Side-chain replacements in a minibinder against a DinB family protein

The target is a DinB family protein from a candidate division NC10 bacterium.

Target sequence: MTDPARIQRDMKGTASYLGQVRRQGALRVQAATPALLKRAIAGLGRAALTRRPALGKWSLQEIVCHLADVEVVTGWRYRMILAQSGSPLTAFDQDRWASETNYRRQDPKVALETFAALRRRHLALIRQTPRTAWSRFGIHQERGRVTFRDLVEWEAAHDLNHLAQVTRLRRLLASSRRTRKR

Starting binder: MTEEEAERVAGYYVRASRERLEAMRPRALRWLLRAAEEVMRDHRRSRYLERLARRLKGRLRSVLRARRRARRS

Co-folded model of the target and the binder:
Amino acid sequence: MTDPARIQRDMKGTASYLGQVRRQGALRVQAATPALLKRAIAGLGRAALTRRPALGKWSLQEIVCHLADVEVVTGWRYRMILAQSGSPLTAFDQDRWASETNYRRQDPKVALETFAALRRRHLALIRQTPRTAWSRFGIHQERGRVTFRDLVEWEAAHDLNHLAQVTRLRRLLASSRRTRKR
Amino acid sequence: MTEEEAERVAGYYVRASRERLEAMRPRALRWLLRAAEEVMRDHRRSRYLERLARRLKGRLRSVLRARRRARRS
């Protein structure tokens, strides 16, 4: 069972980016994310990719795997909302997914490729969705009513939240590299 | 909500287990409660949908009351 306090902290982090998403445009944010992630992991070896910054915090590799899996879930939710408005949007335990499917031993390049390919398909889906369908909705156990518009904006905010996490981790890795240089 | 949307929402949550309803946050439960009440007030809705909404309202109020009692302990 997922820790309610952790869920609330994760949702607050993503929610804090909704203002920026509305200013920049959700599709623009979503379209830029794959290239930003690719640059963030480019040239890093396994040790850097799998290094966790603290107990209970994800490495770069784990973040990329998480984003790929969220894109699978979100793709299903887009389709459920558009085809069966009013459907429940099943929650999942992201920490259990990370541990039980062993993100630490997955291939982050394959995960990134999966994320990028799905994101490309989802951007096309969003662009061709008629405006009258944007008010269709599902029910999320934490968020309540979630429209197609809400989900599109939320996914962009989710990207920004994790990109900030990636930036912080890259800075830590750069600092560690300078410290270890002797 | 359309009639089809209301039937899908009410139908699912009338049949949801108590455990599933209790896993929902109060914000989500309160949205469902308001939706059920709106269906009940709308005289254009089918009698079938009105019955589903009434039953759902009862289930949701029971869950919300139990949560309030638990918080006072």

Every structure and binding change described here is a computational prediction, not an experimental observation.

Trial 1 takes the starting binder as the reference and puts alanine in place of Arg8, aspartate in place of Arg27 and valine in place of Trp31. The result is computed to be strongly unfavorable. In the reference, Arg8 lies against target Gln84, Gly86 and Ser87 and hydrogen-bonds to the Ser85 backbone. Trp31 covers target Phe137, Ile139 and Arg145, while Arg27 hardly reaches the target. The variant cannot be placed reliably. Shrinking two well-connected side chains is a plausible cause, but the three effects cannot be separated.

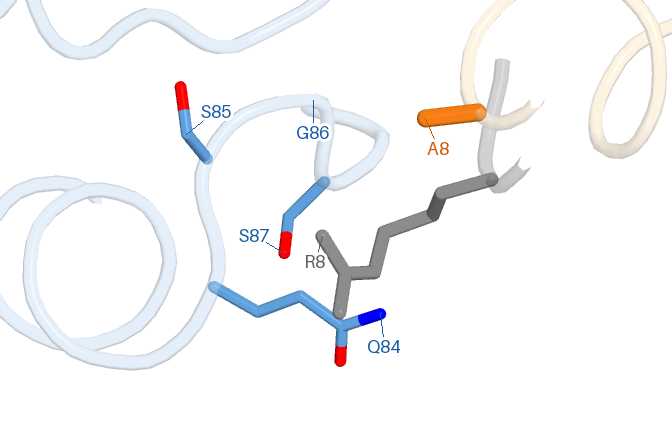
Alanine in place of Arg8 near target Gln84 to Ser87, with the old side chain gray, the new one orange and target residues blue. Throughout, dashed lines are the polar contacts of just the one model drawn; some don't hold up in repeat predictions, and the text doesn't count them.

Trial 2 has aspartate in place of Arg25, glutamate in place of Ala28 and tryptophan in place of Leu32, and is far inferior by the score. Arg25, in a binder loop, shares a backbone hydrogen bond with target Gln141 and rests on Glu142. On the binder's third helix, Ala28 meets target Gln141 and Leu32 grazes Ile139. No dependable complex emerges, perhaps because target Glu142 repels the two new acids or because the larger side chains lack room.

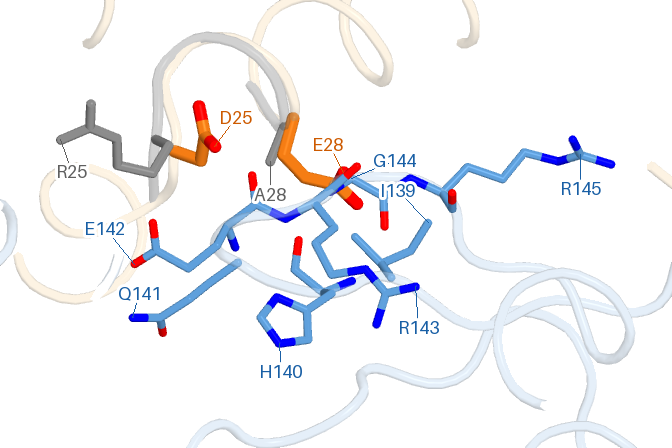
Aspartate in place of Arg25 and glutamate in place of Ala28, overlaid on the reference pose beside target Ile139 to Arg145.

Trial 3, glutamine in place of Ala23 on the binder's second helix, is computed to be neutral. Both residues only brush target Gln141, so the longer polar side chain appears to add nothing. Alanine stays.

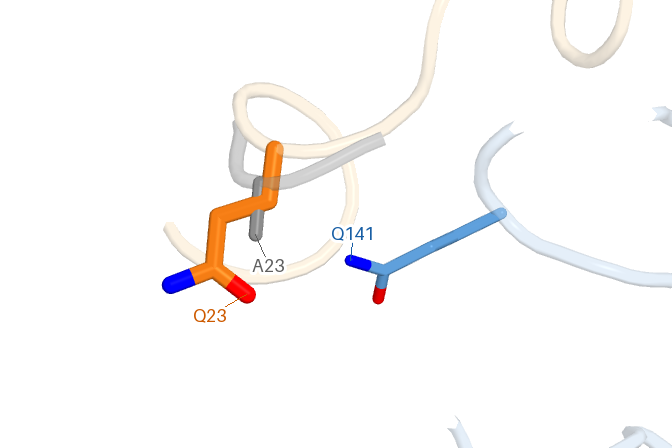
Glutamine in place of Ala23, next to target Gln141.

Trial 4 combines phenylalanine in place of Tyr12, glutamine in place of Tyr13 and glutamine in place of Arg25. By the score, it is greatly inferior. The tyrosines, on the binder's first helix, normally lie on target Pro88 and Ile139 respectively, and Arg25 adjoins target Gln141 and Glu142. The variant's position is too uncertain to assign contacts. Taking an aromatic ring away from hydrophobic Ile139 may be costly, though that replacement is not tested alone.

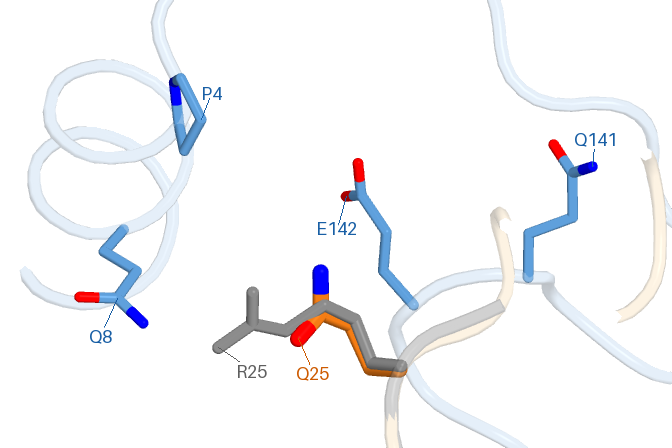
Glutamine in place of Arg25, with target Pro4, Gln8, Gln141 and Glu142.

Trial 5 uses valine in place of Glu5, glutamine in place of Tyr12 and threonine in place of Ala28, a set computed to be highly unfavorable. Binder Glu5 hydrogen-bonds to target Ser85 and leans on Phe137. A valine side chain cannot make that bond, glutamine offers target Pro88 no ring, and branched threonine might crowd target Gln141. Without a trustworthy bound structure, these remain possibilities.

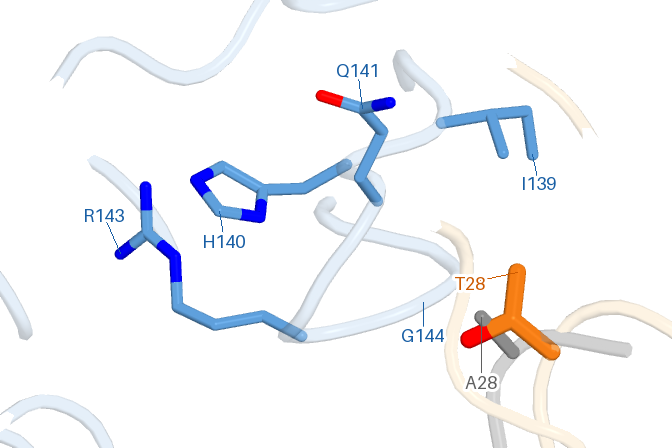
Threonine in place of Ala28, near target Ile139, His140 and Gln141.

Trial 6 puts glutamine in place of Glu5, histidine in place of Val9 and tryptophan in place of Tyr12. It comes out far inferior by the score. The original residues form one face of the first helix, meeting target Ser85, Gly86, Pro88 and Phe137. The variant finds no convincing binding mode. Bigger rings at binder positions 9 and 12 could hold the helix away from that target loop.

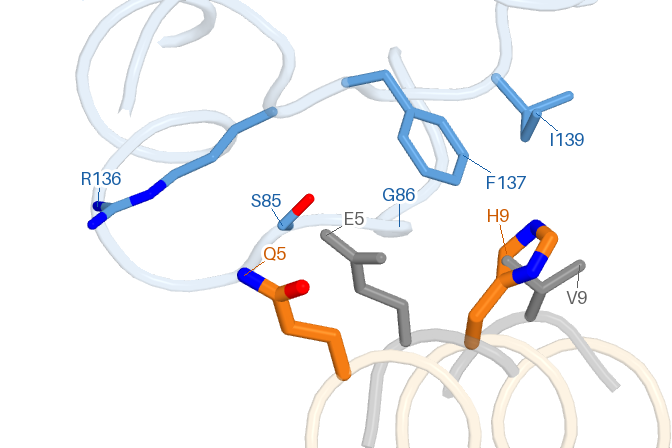
Histidine in place of Val9 and glutamine in place of Glu5, by target Ser85, Gly86 and Phe137.

Trial 7, serine in place of Trp31, is computed to be unfavorable. The broad indole contact with target strand residues Phe137, Ile139 and Arg145 gives way to contact with Gly144 and a hydrogen bond to the Arg145 backbone. Binder Ala23 also gains a backbone hydrogen bond to target Gln141. In this setting, the new polar bonds apparently do not repay the lost packing.

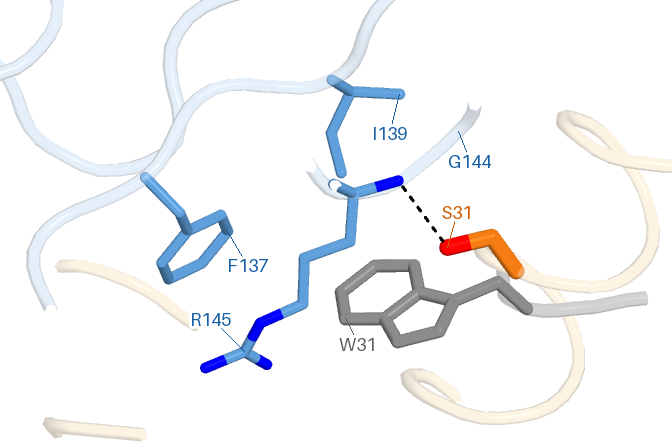
Serine in place of Trp31, with target Phe137, Ile139, Gly144 and Arg145.

With glutamine in place of Arg8, trial 8 is inferior by the score. Glutamine still touches target Gln84 and Gly86 and adds a hydrogen bond to Gln84, but it loses the Ser87 contact and the bond to the Ser85 backbone. Arginine's length and hydrogen-bond donors probably suit this loop better. The starting binder remains the reference.

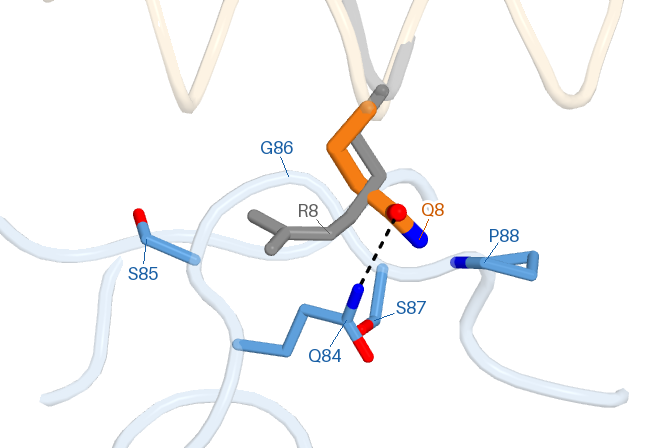
Glutamine in place of Arg8, along target Gln84 to Pro88.

Trial 9 puts glycine in place of Arg25, and the replacement is computed to be favorable. The backbone hydrogen bond with target Gln141 survives, although contact with Glu142 goes. Binder Ala23 gains a backbone hydrogen bond to target Gln141, and binder Arg27 settles against target Arg143. Glycine's small size and conformational freedom may let the loop fit more closely. This variant becomes the reference.

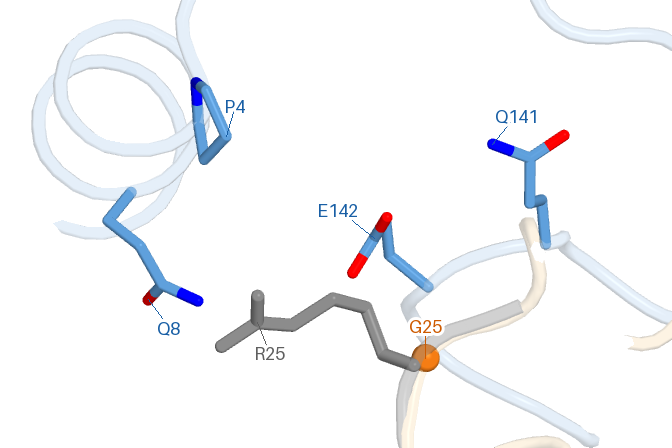
Glycine in place of Arg25, with target Pro4, Gln8, Gln141 and Glu142.

Proline in place of Gly25 makes trial 10 far inferior by the score. Where glycine bonds backbone to backbone with target Gln141, the proline variant has no reliable placement. Proline lacks an amide hydrogen and restricts backbone angles, so it could disrupt a bond that both arginine and glycine support.

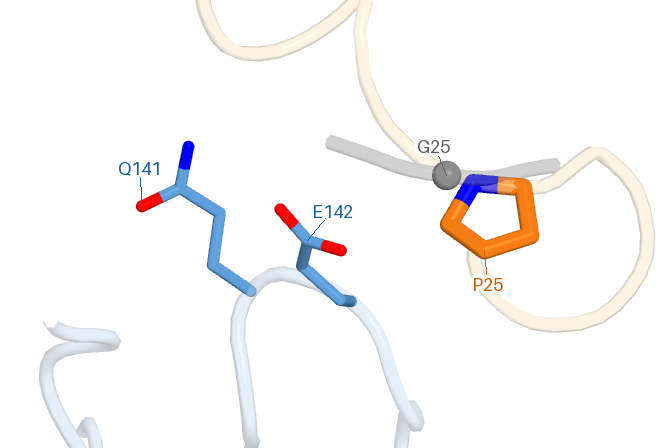
Proline in place of Gly25, beside target Gln141 and Glu142.

Trial 11 brings tryptophan in place of Glu5, glutamine in place of Val9 and valine in place of Tyr13. Together they are computed to be very unfavorable. The original residues engage target Ser85, Gly86, Phe137 and Ile139, whereas the variant yields no credible complex. Bulk at position 5, polarity at 9 and shorter reach at 13 could each disturb the first helix's fit.

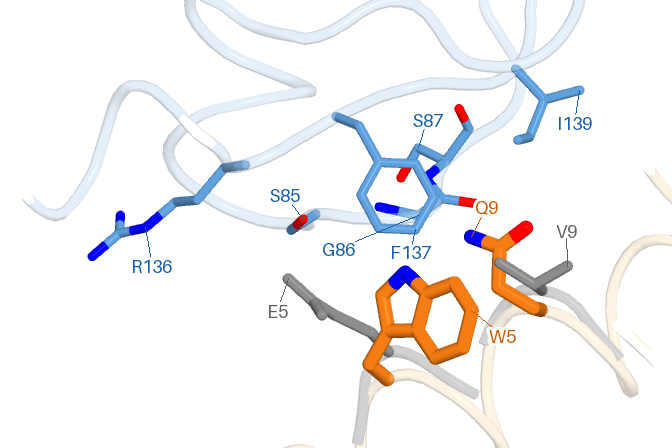
Tryptophan in place of Glu5 and glutamine in place of Val9, overlaid on the reference pose near target Ser85, Gly86 and Phe137.

Trial 12 has serine in place of Trp31, glutamate in place of Arg34 and valine in place of Ala35, all on the third helix. The combination is superior by the score. As in trial 7, serine exchanges the indole's packing for contact with target Gly144 and a hydrogen bond to the Arg145 backbone. Val35 now lies against target Arg145, where alanine had no steady contact. Binder Val9 and Leu32 pick up packing against target Ile139, and binder Ala28 against target Glu142. Neither residue at position 34 contacts the target consistently.

One reading is that removing tryptophan lets the helix sit closer while valine supplies packing further along. However, this design differs from trial 7 by Gly25, Glu34 and Val35, so no single one can be credited with the reversal. All three of this trial's replacements enter the reference.

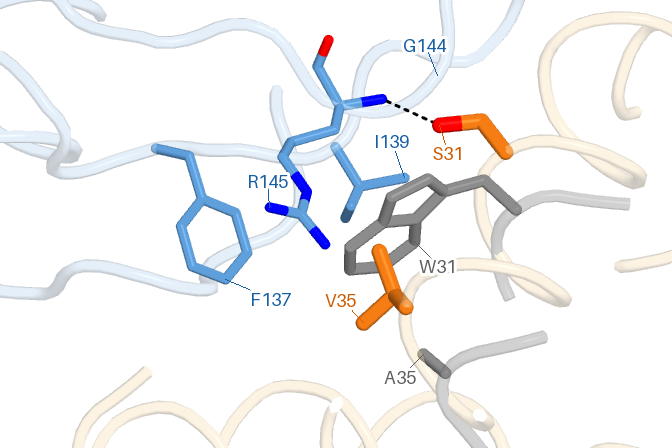
Serine in place of Trp31 and valine in place of Ala35, with target Phe137, Ile139, Gly144 and Arg145.

Trial 13, lysine in place of Glu38, is about level with the reference by the score. Glu38, on the binder's third helix, forms a salt bridge with target Arg145, while lysine makes no lasting contact. The contacts do not explain why losing the bridge costs so little, though ion pairs exposed to water often contribute weakly. Glutamate is retained.

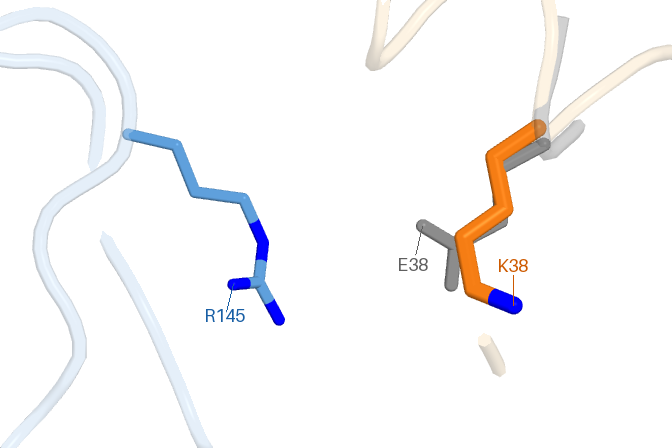
Lysine in place of Glu38, near target Arg145.

In trial 14, tyrosine in place of Arg27 is computed to make little difference. In the current reference, this arginine only skims target Glu142 and Arg143. Tyrosine rests more fully against Arg143, but the added contact brings no predicted benefit and the replacement is not kept.

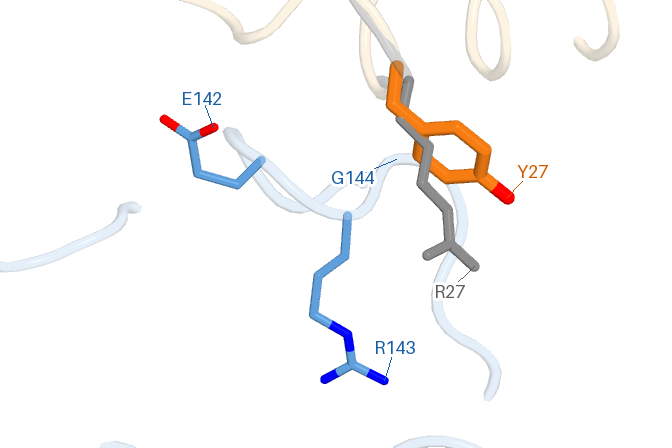
Tyrosine in place of Arg27, beside target Glu142, Arg143 and Gly144.

Trial 15 puts alanine in place of Glu5, phenylalanine in place of Tyr12 and aspartate in place of Glu38. The score is essentially unchanged. Alanine still touches target Ser85 but gives up the hydrogen bond and the Phe137 contact. Phenylalanine stays on target Pro88, and aspartate keeps the salt bridge with target Arg145. The Glu5 hydrogen bond and Tyr12 hydroxyl thus look dispensable here, which suggests that the loss in trial 4 comes from its other replacements. The reference stands.

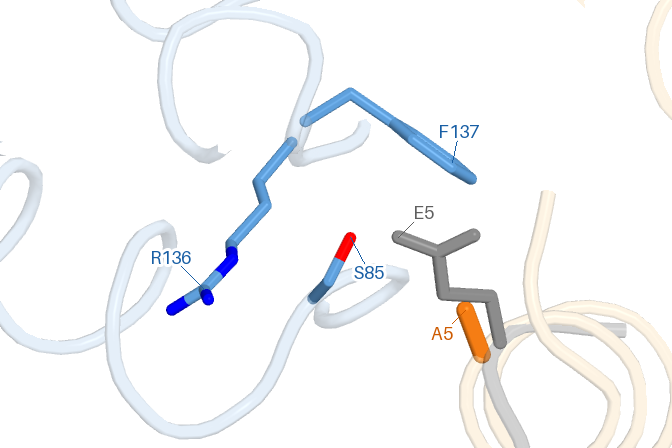
Alanine in place of Glu5, with target Ser85, Arg136 and Phe137.

The best design overall is that of trial 12, carrying Gly25, Ser31, Glu34 and Val35. It is far superior to the starting binder by the score, and its interface is predicted with confidence.

Final binder: MTEEEAERVAGYYVRASRERLEAMGPRALRSLLEVAEEVMRDHRRSRYLERLARRLKGRLRSVLRARRRARRS

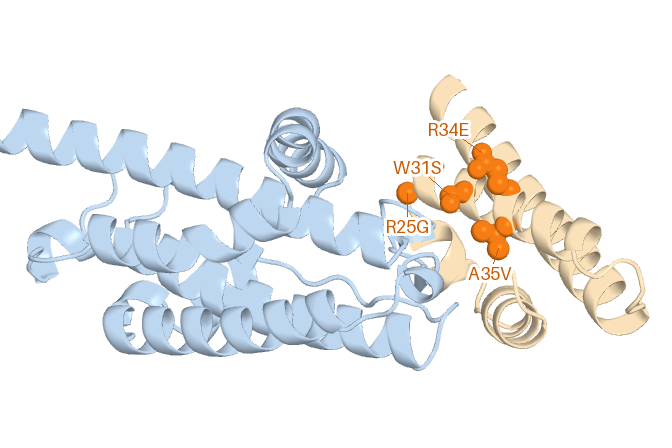
The whole final complex, with the target pale blue, the binder pale orange and side chains that differ from the start as orange spheres.

The predictions favor a binder that engages both the target loop from Gln84 to Pro88 and the stretch from Phe137 to Arg145. On the binder's first helix, they favor arginine over glutamine at 8, reaching the target's Ser85 backbone. Evidence from combined replacements also points to a compact hydrophobic residue at 9, tyrosine or phenylalanine at 12 against target Pro88, and tyrosine at 13 against target Ile139.

Around target Gln141, the preference is for backbone hydrogen bonds from binder positions 23 and 25, with glycine at 25 and a small alanine retained at 28. On the third helix, serine at 31 is favored in the company of Gly25, Glu34 and Val35 but not alone, with Leu32 on target Ile139 and Val35 on target Arg145. Binder positions 5, 23, 27 and 38 tolerate some side-chain variation. The predictions argue against proline at 25 and, less specifically, against combinations that put acids near target Glu142, remove the rings at binder positions 12 or 13, or place a larger polar residue at 9.